# Designing a minibinder against a bacterial toxin-antitoxin repressor

The target is a bacterial protein, or possibly one domain of it, described as the cytotoxic translational repressor of a toxin-antitoxin stability system.

Target sequence: MTARVLLDLNLPAFQDDLLALEVTQIRLILKTLRKVRALDWAAVYRDPGLKWEQIKGEPGLFTIRLSRACRALVVREGDAMRFVAVHADHDQTYGRK

The starting binder is a helical protein of 76 residues: SAEEALRRLVEVGRRVAENPELFEEKLEEMKRLFREAAREMSEREVRLRLAVAAFKSGSEEAAEAVARFFEALARR

Predicted complex (target, then binder):
């Protein structure tokens, strides 16, 4: 129930998404992944900064906020958080300049 | 082909996201394209591909249109 999160980063499509981002965004994402890896699942569901939200109509599919500009689409399978896609909002990144 | 059917389904979904009143009008076309794509993929794979496309668009309207479509599929 309160098991620790296991990160599954193996999907090539996710890897392509991540590696196409600017290095500054990748660094921010890795910081968040380090945080998430240290959480149990109860903490993921209640963390207001992660914005962990189920996709309506598809149980097991969620979005998670990885940085101010980046969200990920993830599948929860047991204790594994399996990353499927990453989206960066270019308008959100303008505030860093 | 299944990839072509999926591409068309994503495009119809985008138009519905832009004009939500089209949902009921386009629902049968979307179901047909979904079934066509699912012949070579699985239904789960087609749903995942739709969710990914909506997610990558960055559009809340697209996410909502996909959710409505998933609910309509589940009722049948």
């Amino acid at each position: 129930m309160t098991a620790r999160v296991l990160l599954d980063l193996n999907l090539p499509a996710f890897q392509d998404d991540l590696l196409a981002l600017e290095v500054t965004q990748i660094r921010l994402i890795l910081k968040t992944l380090r945080k998430v890896r240290a959480l149990d699942w109860a903490a993921v569901y209640r963390d207001p900064g992660l914005k962990w939200e189920q996709i309506k109509g598809e149980p097991g599919l969620f979005t998670i906020r990885l940085s101010r500009a980046c969200r990920a689409l993830v599948v929860r399978e047991g204790d594994a958080m399996r990353f499927v896609a990453v989206h960066a909002d270019h308008d959100q990144t303008y505030g860093r300049k | 082909s299944a990839e072509e059917a999926l591409r068309r389904l994503v495009e119809v979904g985008r138009r519905v996201a832009e004009n939500p009143e089209l949902f009921e009008e386009k629902l049968e076309e979307m179901k047909r394209l979904f079934r066509e794509a699912a012949r070579e993929m699985s239904e789960r794979e087609v749903r995942l591909r739709l969710a990914v496309a909506a997610f990558k668009s960055g559009s809340e309207e697209a996410a909502e249109a996909v959710a409505r479509f998933f609910e309509a599929l589940a009722r049948r």

The target's site centers on strands bearing L61, T63, R71, A72, L73, V75, E77 and V84 through H87. Around them lie the loop residues E53, I55, K56, G57, E58 and D89, and the helical D17. The binder approaches with helices 3 and 4.

All structures and binding outcomes here are computed predictions, not laboratory measurements. Each trial is compared with the baseline, the best design so far.

## Trial 1: G58H

The binder's loop residue G58 only grazes target H87. With histidine here, predicted affinity is essentially unchanged, and the baseline stays. The new ring rests against H87 and hydrogen-bonds to it, but binder K56 loses its backbone hydrogen bond to the same residue, so gain and loss may cancel.

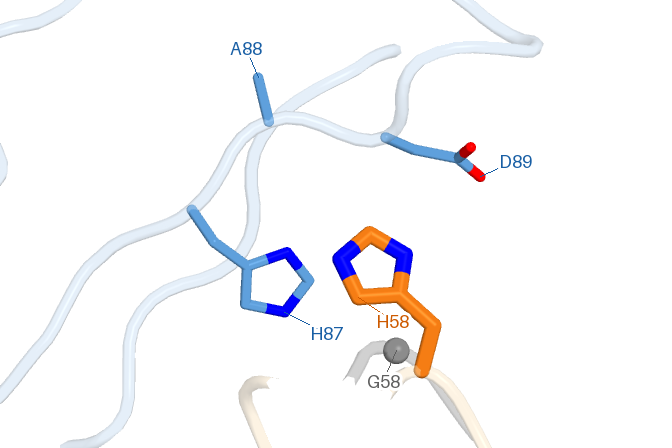
G58H near target H87, A88 and D89, with the old side chain in gray, the new one in orange and target residues in blue. The close-ups each come from a single predicted structure, whose polar contacts are dashed; some don't hold up in repeat predictions, and the text doesn't count them.

## Trial 2: G58V/F70S

Binder G58 sits at the edge of target H87, while F70, on helix 4, lies against target G57 and E58. The double swap is strongly disfavored by the calculation, which finds no reliable binding pose. Branched valine may strain the loop, or the lost ring may matter; this trial cannot separate the two.

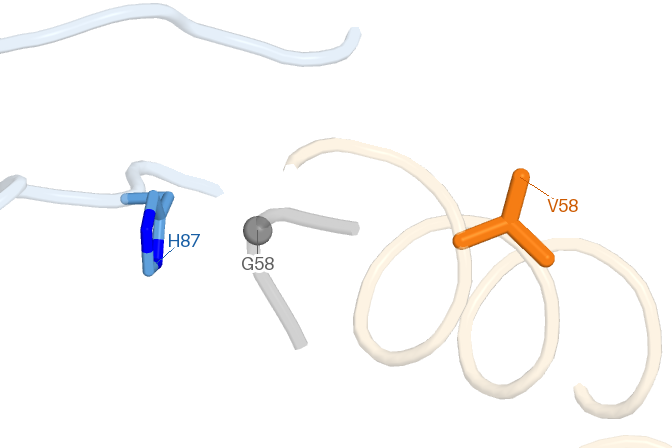
G58V beside target H87, with the variant laid onto the earlier design's pose.

## Trial 3: F55N

On binder helix 3, F55 contacts target T63, R71, A72, L73, A85, V86 and H87. Asparagine is expected to reduce affinity sharply, and the binder can no longer be placed with confidence. A small polar amide is probably a poor cover for this largely nonpolar patch.

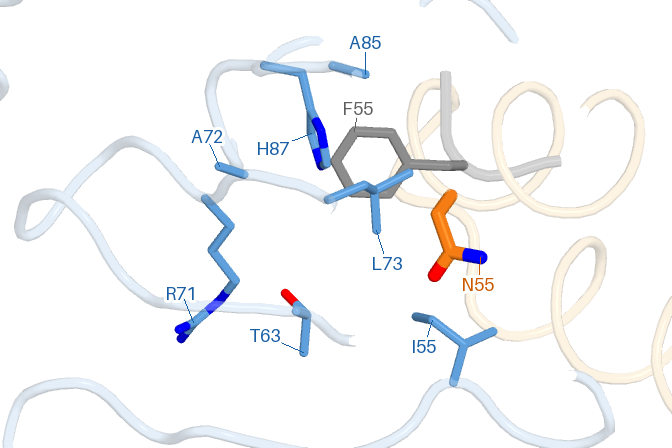
F55N among target I55, T63, R71, A72, L73, A85 and H87.

## Trial 4: A51K

Binder A51, also on helix 3, lightly brushes target L61 and L73. The calculation disfavors lysine. Its long chain reaches target I55, E58 and L61, while binder A67 loses contact with target K56. A bulky, charged residue beside these leucines may disturb how the helices settle.

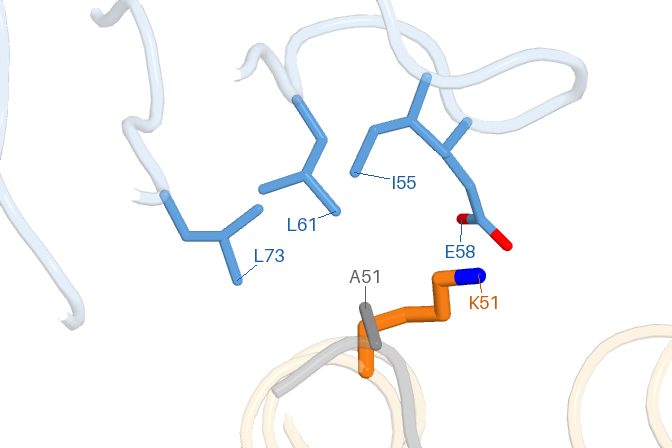
A51K with target I55, E58, L61 and L73.

## Trial 5: V52F/G58H

Binder V52 rests on target L73 from helix 3, and G58 skims target H87. Together these swaps are expected to reduce affinity greatly, leaving no dependable pose. Since G58H alone was neutral, the likelier cause is phenylalanine, which may be too large for the space at 52.

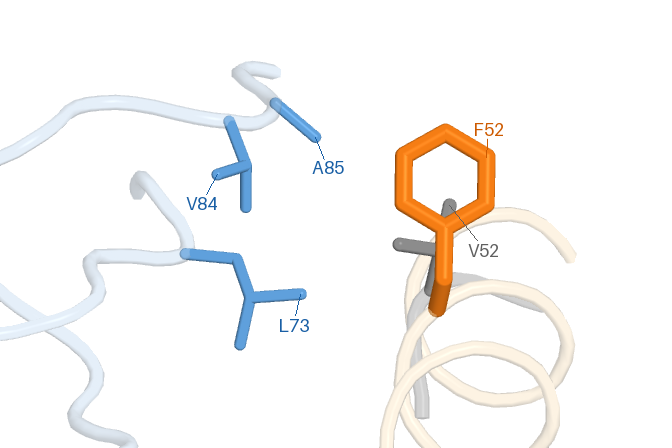
V52F near target L73, V84 and A85.

## Trial 6: A63I

Binder A63, on helix 4, has no lasting contact with the target. Isoleucine is expected to enhance affinity, and A63I enters the baseline. It only brushes target R71, but binder E60 gains a salt bridge to R71 and binder E71 now meets target K56. The benefit may be indirect, through a better seating of helix 4.

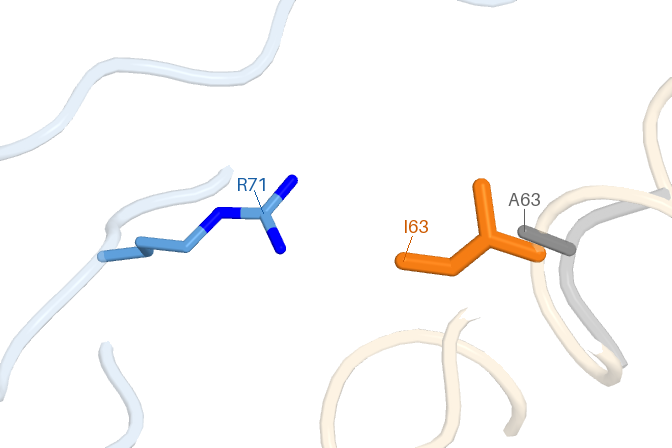
A63I beside target R71.

## Trial 7: A51E/K56F

Binder A51 lies close to target L61 and L73. Binder K56, on helix 3, forms a salt bridge with target D17 and a backbone hydrogen bond to H87. This pair is heavily disfavored by the calculation, and no trustworthy pose emerges. Phenylalanine cannot keep the salt bridge, and glutamate brings charge to a nonpolar spot; either could be responsible.

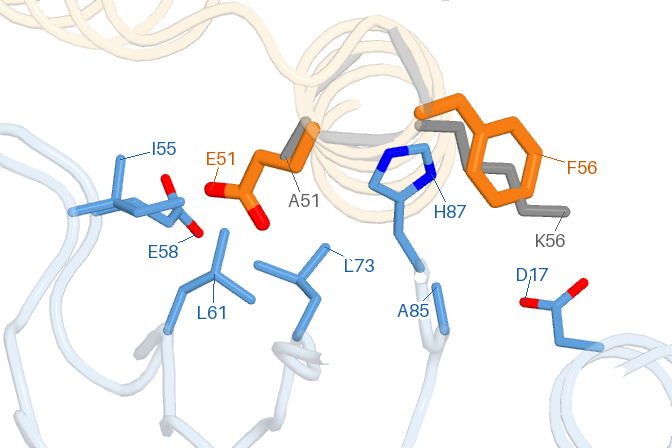
A51E/K56F laid onto the earlier design's pose, with target D17, I55, E58, L61, L73, A85 and H87.

## Trial 8: R44I/F55M

Binder R44, on helix 3, pairs with target E77, and F55 covers the central strand patch. A large drop in affinity is predicted, with the binder's placement uncertain. Isoleucine removes a charge pair, and flexible methionine may fill the patch less firmly, but their effects are not separated.

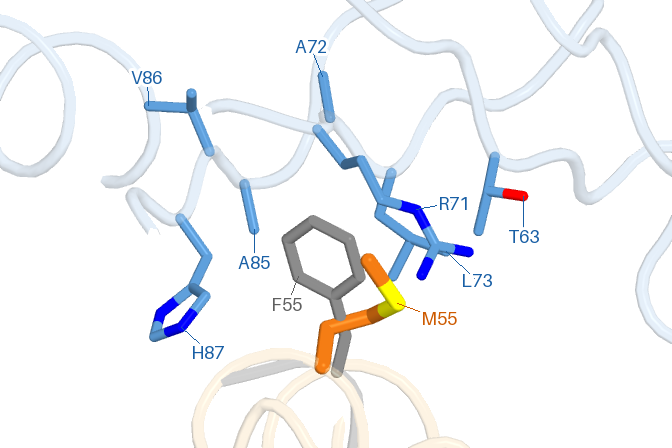
F55M laid onto the earlier design's pose, with target T63, R71, A72, L73, A85, V86 and H87.

## Trial 9: F55A/E71D

Binder F55 spans the strand patch, and binder E71, on helix 4, touches target K56. The calculation strongly disfavors shortening both and gives no convincing pose. Alanine would leave most of the patch uncovered, a plausible cause, though the shorter reach of aspartate may contribute.

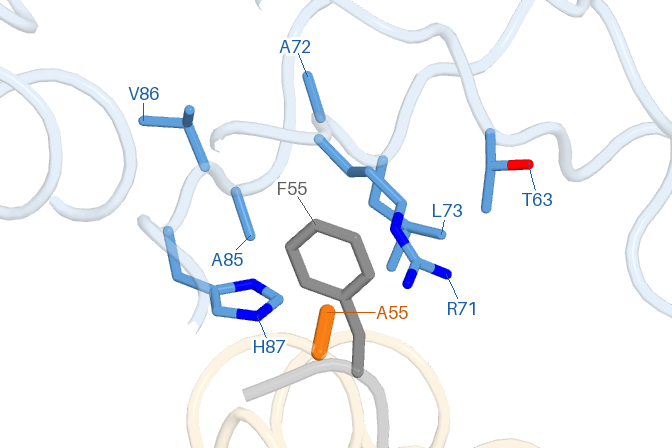
F55A facing target T63, R71, A72, L73, A85, V86 and H87.

## Trial 10: F55L

Here binder F55, which reaches from target T63 and L73 across to H87, changes alone. Leucine is favored by the calculation and is carried forward with A63I.

L55 keeps target R71, A72, A85, V86 and H87 but gives up T63 and L73. Nearby, binder L48, A51 and V52 settle against target L61, L73 and A85, respectively. A somewhat smaller hydrophobic side chain seems to let the rest of helix 3 sit closer.

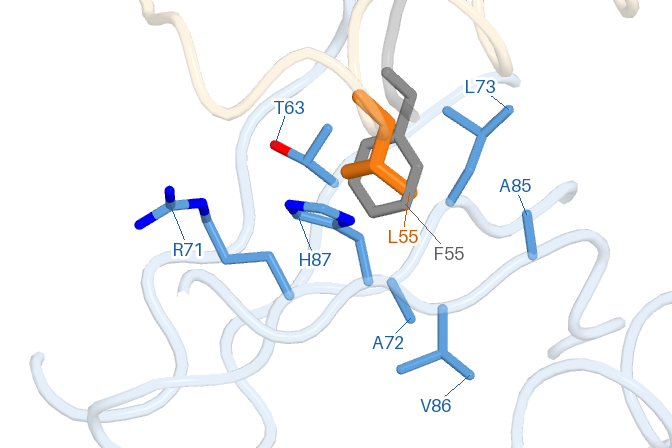
F55L with target T63, R71, A72, L73, A85, V86 and H87.

## Trial 11: R44E

This swap reverses the charge of binder R44, the salt-bridge partner of target E77. It is expected to reduce affinity substantially. The bridge is gone, the glutamate sits near the like-charged target E58, and binder L48 loses target L61. Repulsion probably pushes this end of helix 3 away.

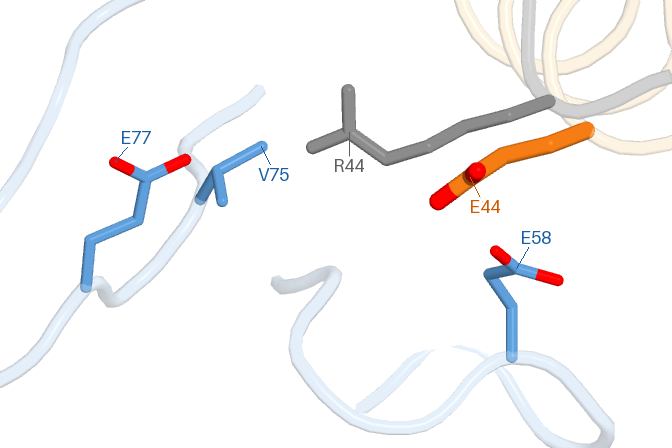
R44E near target E58, V75 and E77.

## Trial 12: R44K/A67D

Binder R44 bridges to target E77, and A67, on helix 4, leans on target K56. The combination is strongly disfavored by the calculation. D67 contacts target I55 and K56 and hydrogen-bonds to the K56 backbone, but K44 finds no steady partner and binder L48 again loses target L61. Positive charge alone may be insufficient at 44, although the aspartate could share the blame.

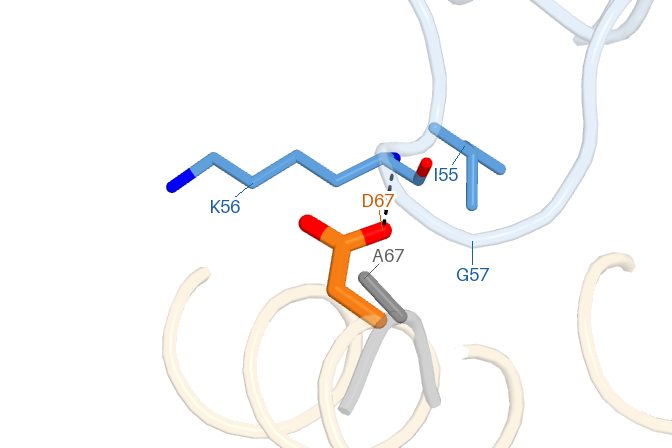
A67D beside target I55, K56 and G57.

## Trial 13: V52T/A67G

In the baseline, binder V52 contacts target A85, and A67 contacts target K56. These swaps are expected to enhance affinity, and both join the baseline. T52 only lightly touches target L73, V84 and A85, as G67 does target I55 and K56. Such faint contacts do not explain the gain, and neither swap can be credited alone.

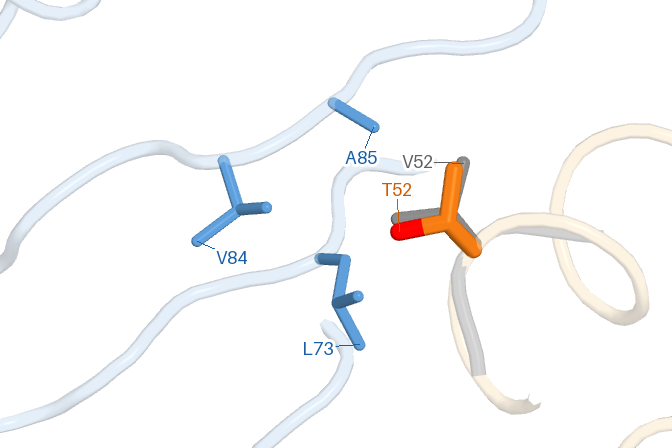
V52T near target L73, V84 and A85.

## Trial 14: L55A/E71I

Binder L55 fills the patch between target R71 and H87, while binder E71 lies against target K56. Predicted affinity falls steeply, and no reliable pose remains. As in trial 9, alanine probably leaves a hollow, but position 71 again changes alongside it, this time losing its charge.

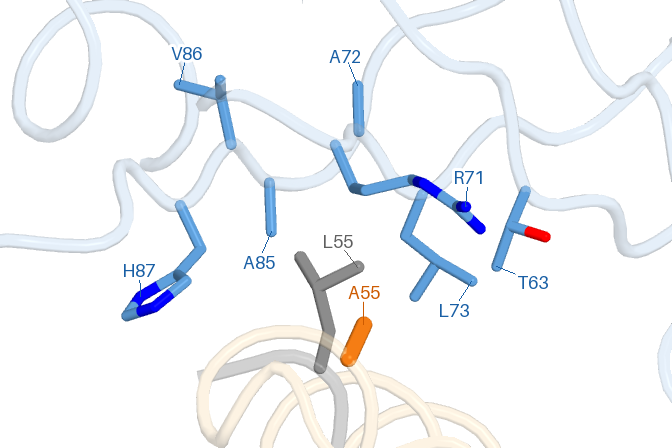
L55A facing target T63, R71, A72, L73, A85, V86 and H87.

## Trial 15: L55I

Binder L55, in contact with target R71, A72, A85, V86 and H87, is exchanged for its isomer. The calculation disfavors the swap. Isoleucine touches target T63 and L73 instead. With size and hydrophobicity nearly equal, shape is the likely reason: branching next to the backbone directs the bulk elsewhere.

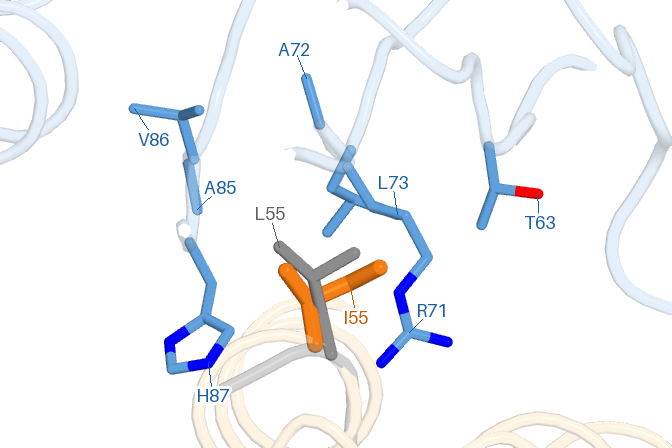
L55I with target T63, R71, A72, L73, A85, V86 and H87.

## Trial 16: K31Y/E60R

Binder K31, on helix 2, makes no steady target contact, while E60, on helix 4, forms a salt bridge with target R71. The pair is favored by the calculation and becomes part of the baseline. R60 bridges to target E53, despite lying near the positive R71, and Y31 stays off the interface. The new bridge may help, but an indirect effect of tyrosine cannot be excluded.

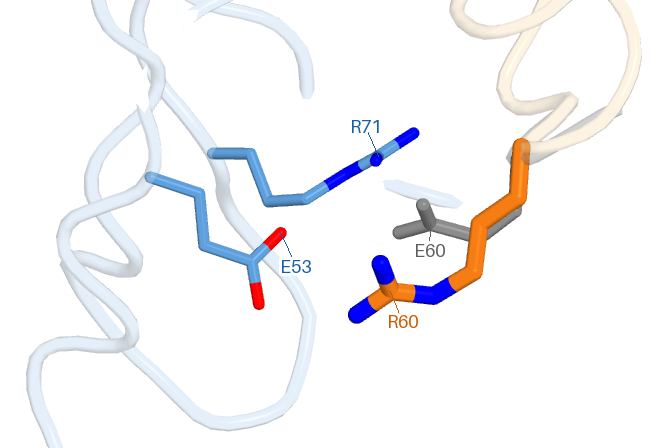
E60R with target E53 and R71.

## Trial 17: S59D/F70S

The binder's loop residue S59 has no regular target partner, and F70 lies across target I55, G57 and E58. Little change in affinity is expected, so the baseline stands. D59 also lacks a partner. S70 loses I55 but keeps G57 and E58, adding a hydrogen bond to E58 that may offset the missing ring. This casts suspicion on G58V in trial 2, though the background differs.

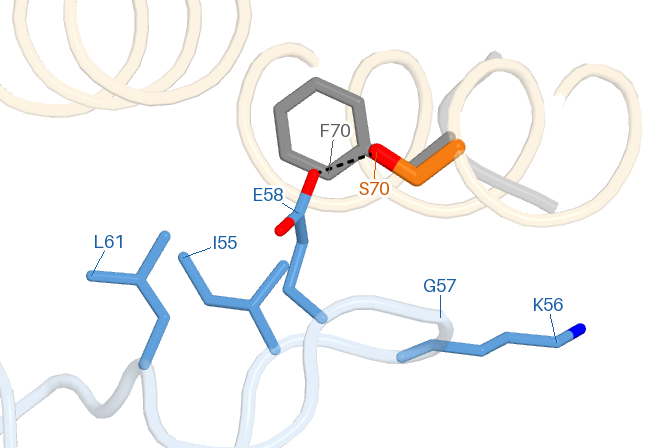
F70S near target I55, K56, G57, E58 and L61.

## Trial 18: G67R/F70L

Binder G67 skims target I55 and K56, and F70 covers target I55, G57 and E58. These swaps are expected to reduce affinity and are not kept. R67 lies against target K56, bringing two positive residues together, while L70 retains only G57. Unlike serine, leucine offers no compensating hydrogen bond, so either swap could contribute.

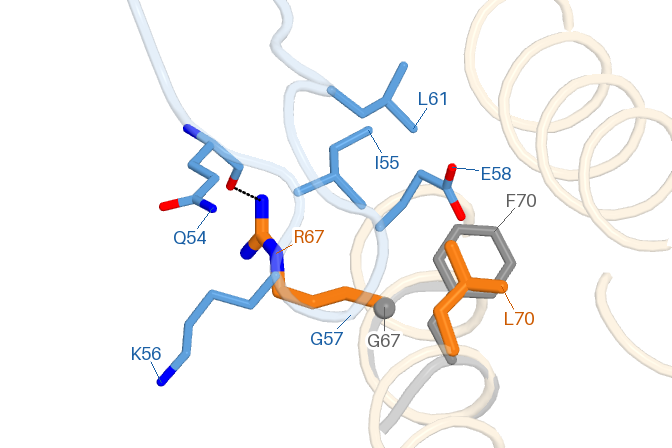
G67R/F70L with target Q54, I55, K56, G57, E58 and L61.

## The final design

The best design is the baseline from trial 16, carrying K31Y/V52T/F55L/E60R/A63I/A67G. The calculation favors it strongly over the start and models its interface with confidence.

Final sequence: SAEEALRRLVEVGRRVAENPELFEEKLEEMYRLFREAAREMSEREVRLRLATAALKSGSREAIEAVGRFFEALARR

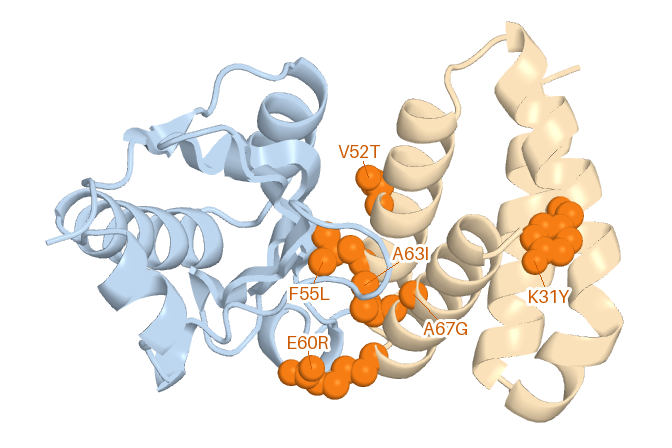
The final complex, with the target in pale blue, the binder in pale orange and side chains that differ from the start as orange spheres.

## What this target wants from a binder

The predictions favor a well-fitted hydrophobic center. Binder position 55 covers target R71, A72 and A85 through H87, where leucine does better than phenylalanine or isoleucine; every design with asparagine, alanine or methionine there fares badly. Binder L48 and A51 extend this surface over target L61 and L73. Compact residues appear preferable at 51, 52 and 67, and isoleucine is favored over alanine at 63.

Around that center, the favored design pairs charges: binder R47 with target E58, binder K56 with target D17, binder R60 with target E53, and binder E64 with target K56. Binder E71 also touches target K56, and F70 covers the neighboring loop, though serine may serve there. Arginine is worth keeping at 44: its bridge to target E77 is not among the final contacts, yet every design replacing it is strongly disfavored.

The predictions argue most directly against negative charge at binder position 44, lysine at 51 and a small polar residue at 55. More tentatively, they warn against a large ring at 52, valine at 58 and the loss of binder K56.